A glutamate on a loop of the target stands out at this site, with an arginine beside it and several of the binder's side chains gathered around it. The rest of the site runs across strands and loops rich in charged residues. The target is a MaoC family dehydratase from Comamonadaceae, possibly just one domain of it, and the binder is a helical minibinder of 88 residues. All the structures and effects described here come from computational prediction and assessment of the interface, not from measurement.

Target sequence: MIEIDTLRDLRDYVGQSAGPTEWINVDRELIEGFGRATHDLNWYHFDHERAARELPGGKVIAHGLLLLALIPGLTPQLMRVRKHHSVLNYGFDRVRFTSVVPIDSRVRLLMKVKAARETSKGTLIERECIFELEGSERPALVCDWLALMLA

Starting binder sequence: SAFGKFAKKLNKKERKALIKALRAQIKGLEAQIDKLDKQIIALREKAIDTDSDKDEEKYFAKIDAKFEIIFNLMDIKFAKQDQIQMAK

The predicted pose of the binder on its target:
Amino acid sequence: MIEIDTLRDLRDYVGQSAGPTEWINVDRELIEGFGRATHDLNWYHFDHERAARELPGGKVIAHGLLLLALIPGLTPQLMRVRKHHSVLNYGFDRVRFTSVVPIDSRVRLLMKVKAARETSKGTLIERECIFELEGSERPALVCDWLALMLA
Amino acid sequence: SAFGKFAKKLNKKERKALIKALRAQIKGLEAQIDKLDKQIIALREKAIDTDSDKDEEKYFAKIDAKFEIIFNLMDIKFAKQDQIQMAK
């Protein structure tokens, strides 16, 4: 857990890593809740009987975008800036969904601060994000997350 | 796979040496990616700071070219991670 007092202090943490989080079970409630919220009801996320017949591992799989969407909500476990007003997503760079994540797999998030700078619009922080997949050398997801933090 | 068959013929010491070599190669790829990342960060700062639309377009074009190289390096890295998985 990295605790940072102000947005101006963020630059002192460039190069530092945080994590991993605890293991997160990517369970049925997560997959189905995300699917319903995003209107992505494809059979390979919902149909357990068909997955048993037609998918290589015989299990429904998580949406890759579910993992991407978890990043901001997991971030307070890894690092926190005490004095800020709000955070806007500026973007994501080099996103790759690098492994299929079957239901009830466990994943965990690591972050590394790659850059932090003041701009006319706020403080832009860039963090490398990696979701590890339990039992796999290959991660579940890699990306860079660019957030604009407002004072 | 051909790599999988090759790896299964190795004894425990040989597998350990192979995995160590693959991890060293991955670290080399990560260093190349990190260098490109630093160049992209510098170009993004220029793109944010400039008032010229033409210069901004040039900076993003250079960023895009470097992302293409990074994606190719990442694919090679992932293939080596798959090889480690097979050799375990």

The binder's second helix mainly faces the target's Asp93, Lys114, Arg117 and Glu126. Its third helix runs past the target's Arg94 and Arg96 to the loop carrying Glu137 and Arg138. Mutations are always in the binder, and each mutant is compared with the parent sequence, the best design up to that point.

Asp37Gln+Phe71Thr is expected to reduce affinity. In the parent, Asp37 forms salt bridges with the target's Arg94 and Lys114, while Phe71 lies against Arg94 and Arg96. The mutant has no reliable predicted pose. Glutamine lacks the charge and threonine has far less surface to offer, so either could be responsible.

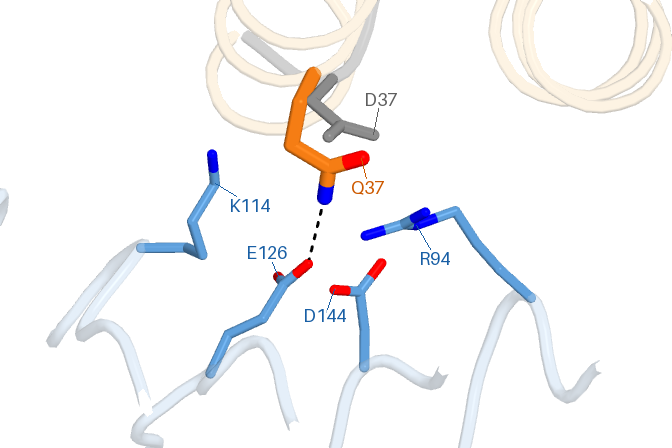
Asp37Gln near Arg94, Lys114, Glu126 and Asp144, with the old side chain in gray, the new one in orange and target residues in blue. Here and below, any dashes link polar atoms that lie close in one sampled model; only those that persist from model to model count as bonds in the text.

Gln85Tyr ranks far worse. Gln85 hydrogen bonds to the backbone of the target's Gly135 and Glu137, and with tyrosine there the binder cannot be placed with confidence. A large, rigid ring probably fits poorly so close to the loop's backbone.

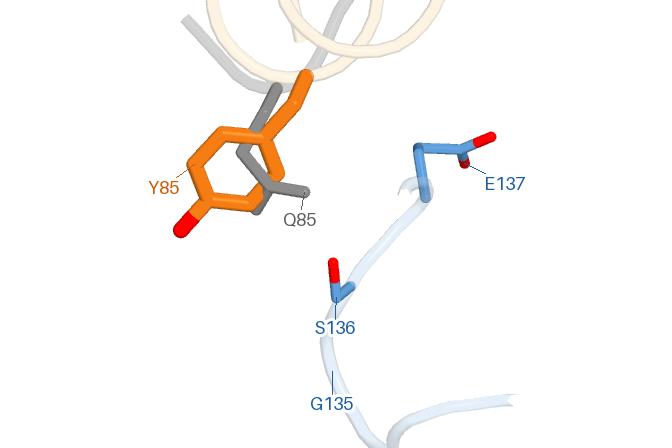
Gln85Tyr beside the target's Gly135, Ser136 and Glu137.

With Glu45Gln+Ala79Glu, predicted affinity is about unchanged. Gln45 still rests against the target's Arg117 but gives up the salt bridge, and position 79 only grazes Arg138 as either alanine or glutamate. The lost bridge may be dispensable because the binder's Asp49 also pairs with Arg117 in the parent.

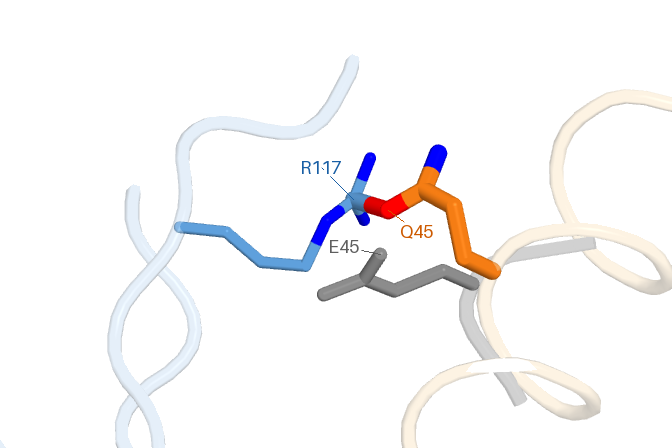
Glu45Gln and the target's Arg117.

Ile70Val ranks level with the parent. Both side chains make only glancing contact with the target's Arg94, so trimming a methyl group changes little.

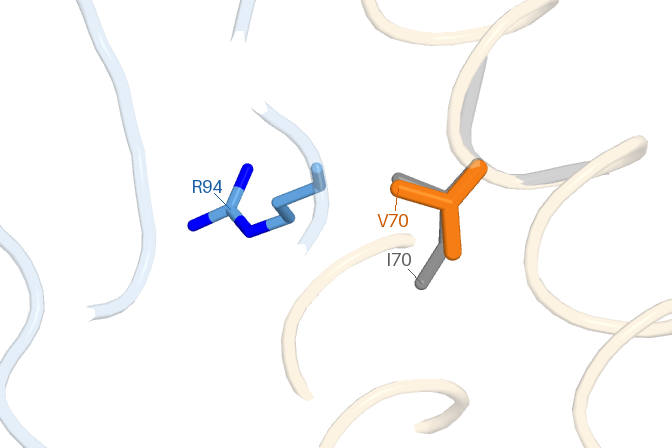
Ile70Val next to the target's Arg94.

Asp49Glu+Ile70Lys underperforms in silico, and its pose is uncertain. Glutamate keeps the charge that Asp49 uses to pair with the target's Arg117, but its extra length may upset the geometry. Lysine at 70 would bring a positive charge near the target's Arg94. The two effects cannot be separated, and the starting design remains the parent.

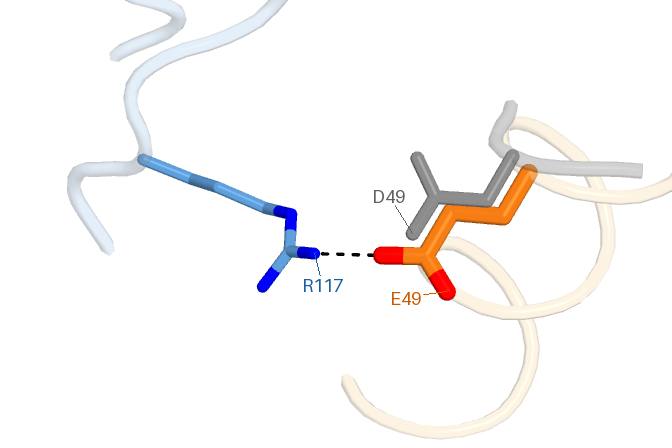
Asp49Glu and the target's Arg117.

Phe60Lys+Met74Gln is expected to enhance affinity. Position 60 has no consistent contact with the target before or after. Met74 lies against the target's Arg96, whereas Gln74 just brushes Arg96 and Val142. New salt bridges appear elsewhere, from the binder's Asp34 to Lys112 and from its Asp75 to Arg96, although Asp37 also comes near the like-charged Glu128. The gain may reflect a small resettling of the interface, and neither mutation can be credited alone. This mutant becomes the parent sequence.

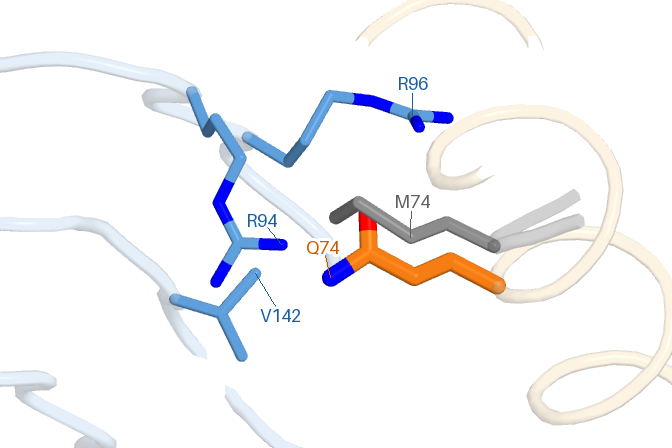
Met74Gln among the target's Arg94, Arg96 and Val142.

Predicted affinity decreases sharply with Glu45Lys+Asp82His, for which no dependable pose emerges. In this parent, Glu45 hardly reaches the target's Arg117, while Asp82 forms a salt bridge with Arg138. Lysine would face an arginine with a like charge, and histidine cannot supply the negative charge for the bridge. Both are plausible costs.

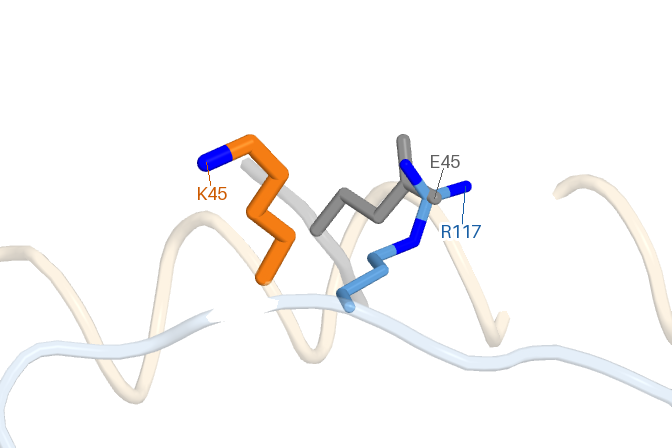
Glu45Lys near the target's Arg117.

Phe78Trp ranks much worse than the parent. Phe78 nestles against the target's Thr98, Arg138 and Pro139, and the tryptophan mutant has no trustworthy pose. Tryptophan is also aromatic, so the likely problem is that its double ring is too large for this space.

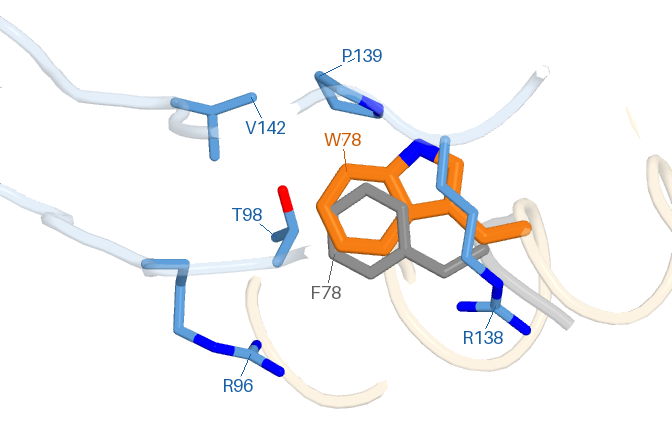
Phe78Trp with the target's Arg96, Thr98, Arg138, Pro139 and Val142.

Phe67Trp+Ala79Glu performs much like the parent in silico. Trp67 lies against the target's Asp93 and Arg94 just as phenylalanine does, and Glu79 again stays at the fringe of Arg138. Position 67 seems to have room for a bigger ring but no particular use for it.

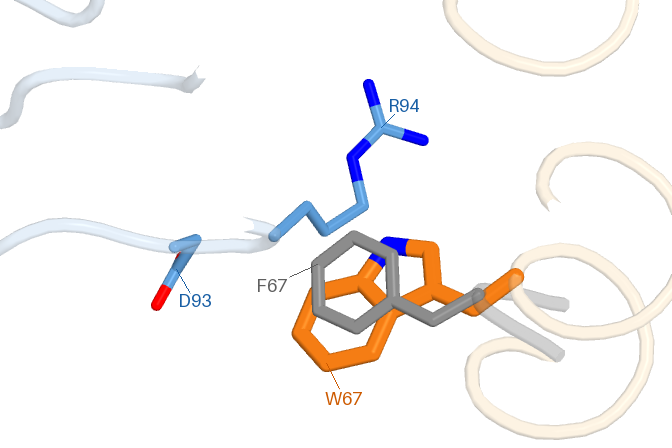
Phe67Trp beside the target's Asp93 and Arg94.

Phe71His is expected to leave affinity about where it is. The smaller ring only skims the target's Arg94 and Arg96, where phenylalanine makes fuller contact. Meanwhile the binder's Gln85 settles against Glu137, and its Asp37 is no longer close to Glu128. These changes may offset the lost packing. The parent keeps Phe71.

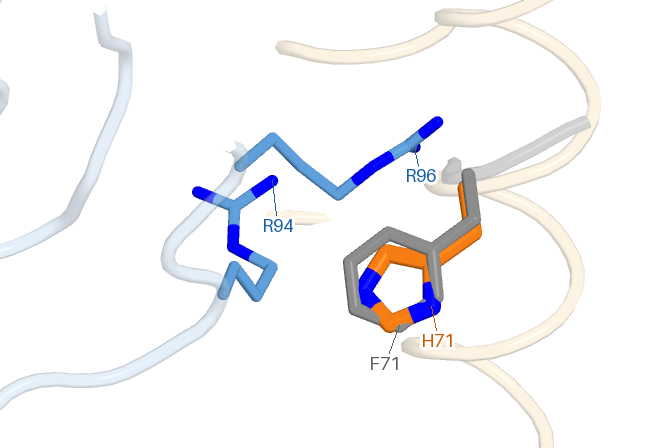
Phe71His with the target's Arg94 and Arg96.

For Phe78Met, predicted affinity decreases. Methionine keeps the contacts with the target's Thr98 and Arg138 but loses Pro139. Aromatic rings stack well on proline, and a flexible chain offers no such flat face. Taken with the tryptophan result, this suggests a space that suits phenylalanine in both size and shape.

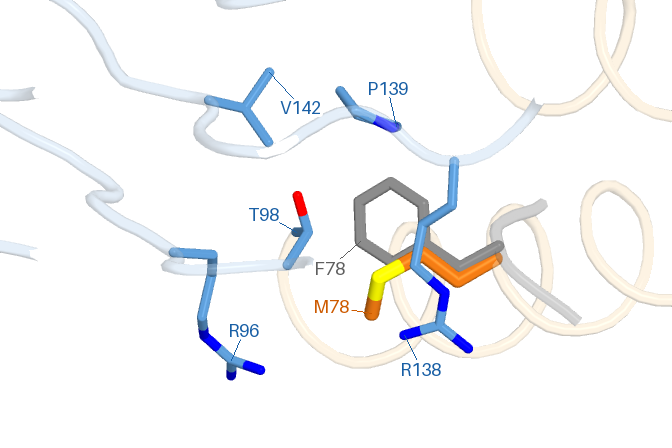
Phe78Met with the target's Arg96, Thr98, Arg138, Pro139 and Val142.

Asp82Trp underperforms badly in silico and cannot be positioned reliably on the target. It replaces the acidic partner of the target's Arg138 with a bulky, neutral ring. Both mutants that remove Asp82 fare very poorly, which points to that salt bridge as important, though tryptophan's size may add to the penalty.

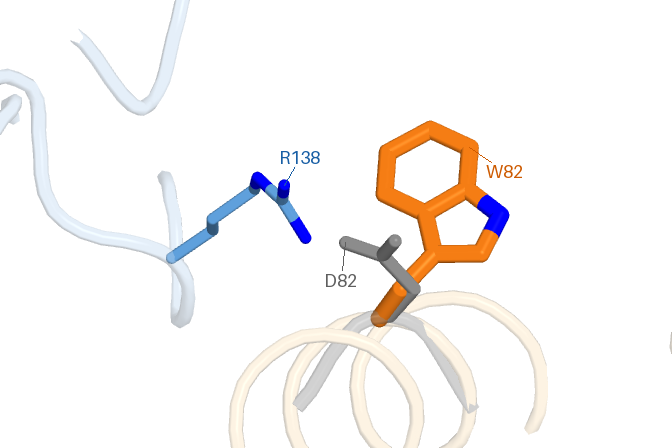
Asp82Trp, laid onto the parent's pose, beside the target's Arg138.

Arg23Asn+Arg44Asn is expected to reduce affinity greatly, and the predicted complex is unreliable. In the parent, Arg23 pairs with the target's Glu137, and Arg44 bridges Asp93 and Glu126. Asparagine is short and neutral, so it can form none of these salt bridges. The result does not show which arginine matters more.

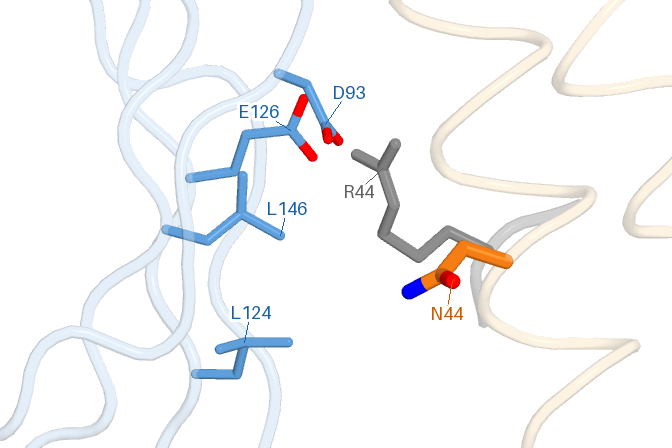
Arg44Asn, laid onto the parent's pose, with the target's Asp93, Leu124, Glu126 and Leu146.

Arg44Lys outperforms the parent in silico. Lysine keeps the salt bridges to the target's Asp93 and Glu126, so the contacts alone do not explain the gain. Its more compact charged tip may simply fit better between these acids. Lys44 is carried forward.

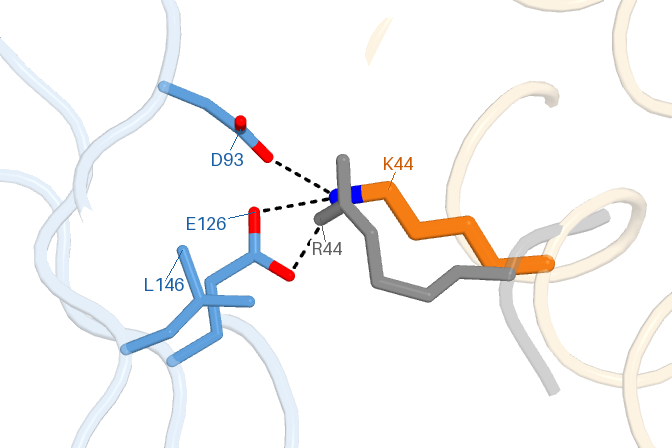
Arg44Lys with the target's Asp93, Glu126 and Leu146.

Ile70Val, now on the Lys44 parent, again makes no real difference to predicted affinity. Position 70 sits more firmly against the target's Arg94 in this background, and valine maintains that contact. The parent retains isoleucine.

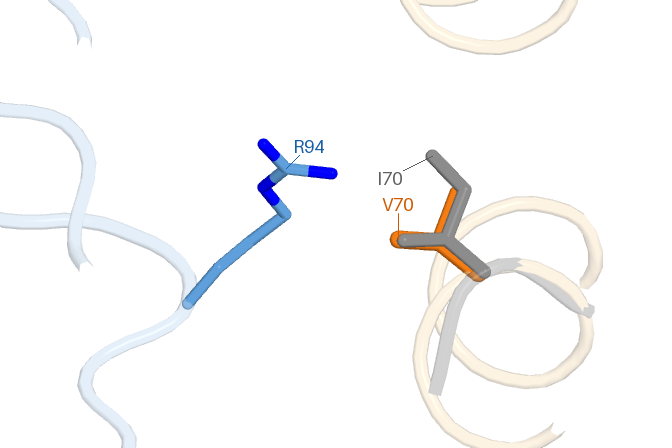
Ile70Val against the target's Arg94.

Predicted affinity increases with Phe67Asn. Phenylalanine only rests against the target's Arg94, while asparagine stays in contact and adds a hydrogen bond. An amide oxygen is a good acceptor for arginine's guanidinium group, which may explain why a small polar residue helps where a larger ring does not. Asn67 joins the parent sequence.

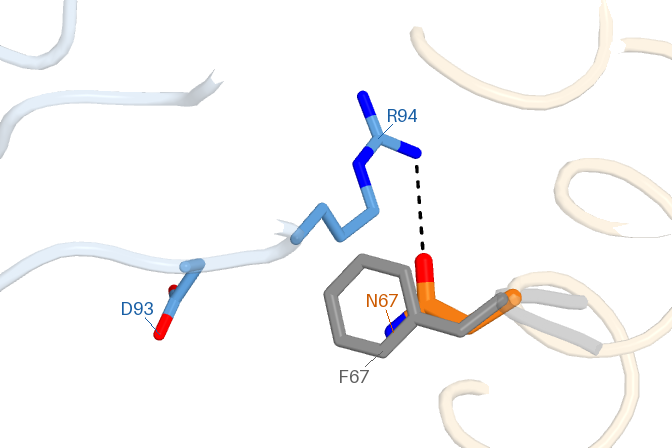
Phe67Asn beside the target's Asp93 and Arg94.

Ile70Val+Phe71Tyr ranks better. Val70 keeps the contact with the target's Arg94. Phe71 touches only Arg94 in this parent, whereas Tyr71 reaches both Arg94 and Arg96, and the binder's Asp37 is no longer near the like-charged Asp144. Because Ile70Val alone is neutral in earlier parents, tyrosine is the likelier source of the gain, perhaps because its electron-rich ring and hydroxyl suit the arginines. Both mutations are kept.

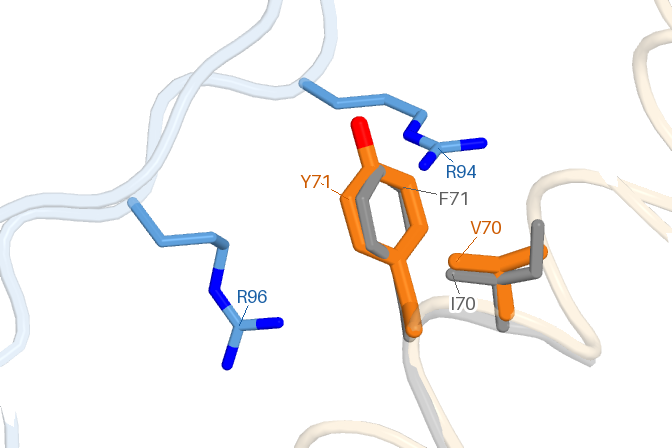
Phe71Tyr and Ile70Val with the target's Arg94 and Arg96.

Ile48Val+Gln85Thr ranks about the same as the parent. Valine lies against the target's Arg117 as isoleucine does. Thr85 keeps the hydrogen bond to the backbone of Glu137 but loses the one to Gly135, along with the packing against Glu137. Unlike tyrosine, a small polar residue appears to be tolerated here. Neither mutation is adopted.

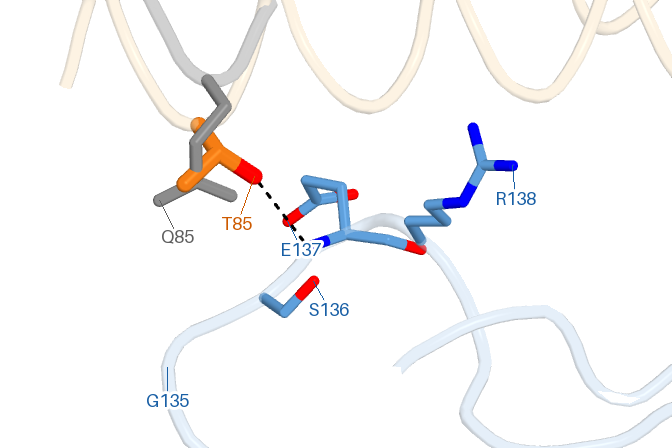
Gln85Thr beside the target's Gly135, Ser136, Glu137 and Arg138.

The best design overall carries Arg44Lys+Phe60Lys+Phe67Asn+Ile70Val+Phe71Tyr+Met74Gln. It ranks far better than the starting design, and its interface is predicted with confidence.

Final binder sequence: SAFGKFAKKLNKKERKALIKALRAQIKGLEAQIDKLDKQIIALKEKAIDTDSDKDEEKYKAKIDAKNEIVYNLQDIKFAKQDQIQMAK

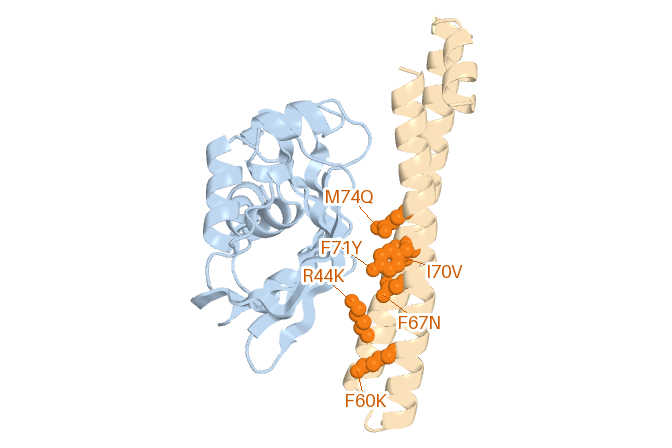
The final complex, with the target in pale blue, the binder in pale orange and side chains that differ from the start as orange spheres.

The predictions favor a binder that answers this target's charges with opposite ones. On the second helix, that means a positive residue at 44 between the target's Asp93 and Glu126, with lysine preferred to arginine. The best design also places Asp34 against Lys112, Asp37 against Arg94 and Lys114, and Glu45 and Asp49 against Arg117, although the charge at 45 appears optional. Ile41 and Ile48 add nonpolar contact.

Along the target's Arg94 and Arg96, the predictions favor polar side chains that can pack or hydrogen bond. Asn67 bonds to Arg94, Tyr71 lies against both arginines, and Gln74 and Asp75 engage Arg96 in the final model. Either isoleucine or valine serves at 70.

The loop around the target's Glu137 and Arg138 looks least forgiving. There the predictions favor phenylalanine at 78, aspartate at 82 and a modestly sized hydrogen-bonding residue at 85, with the binder's Arg23 and Lys88 pairing with Glu137. They argue against bulkier rings at 78, 82 or 85, against a flexible chain at 78, and against stripping charge from several salt bridges at once. Lysines facing the target's arginines also look unwise, though that evidence comes only from double mutants.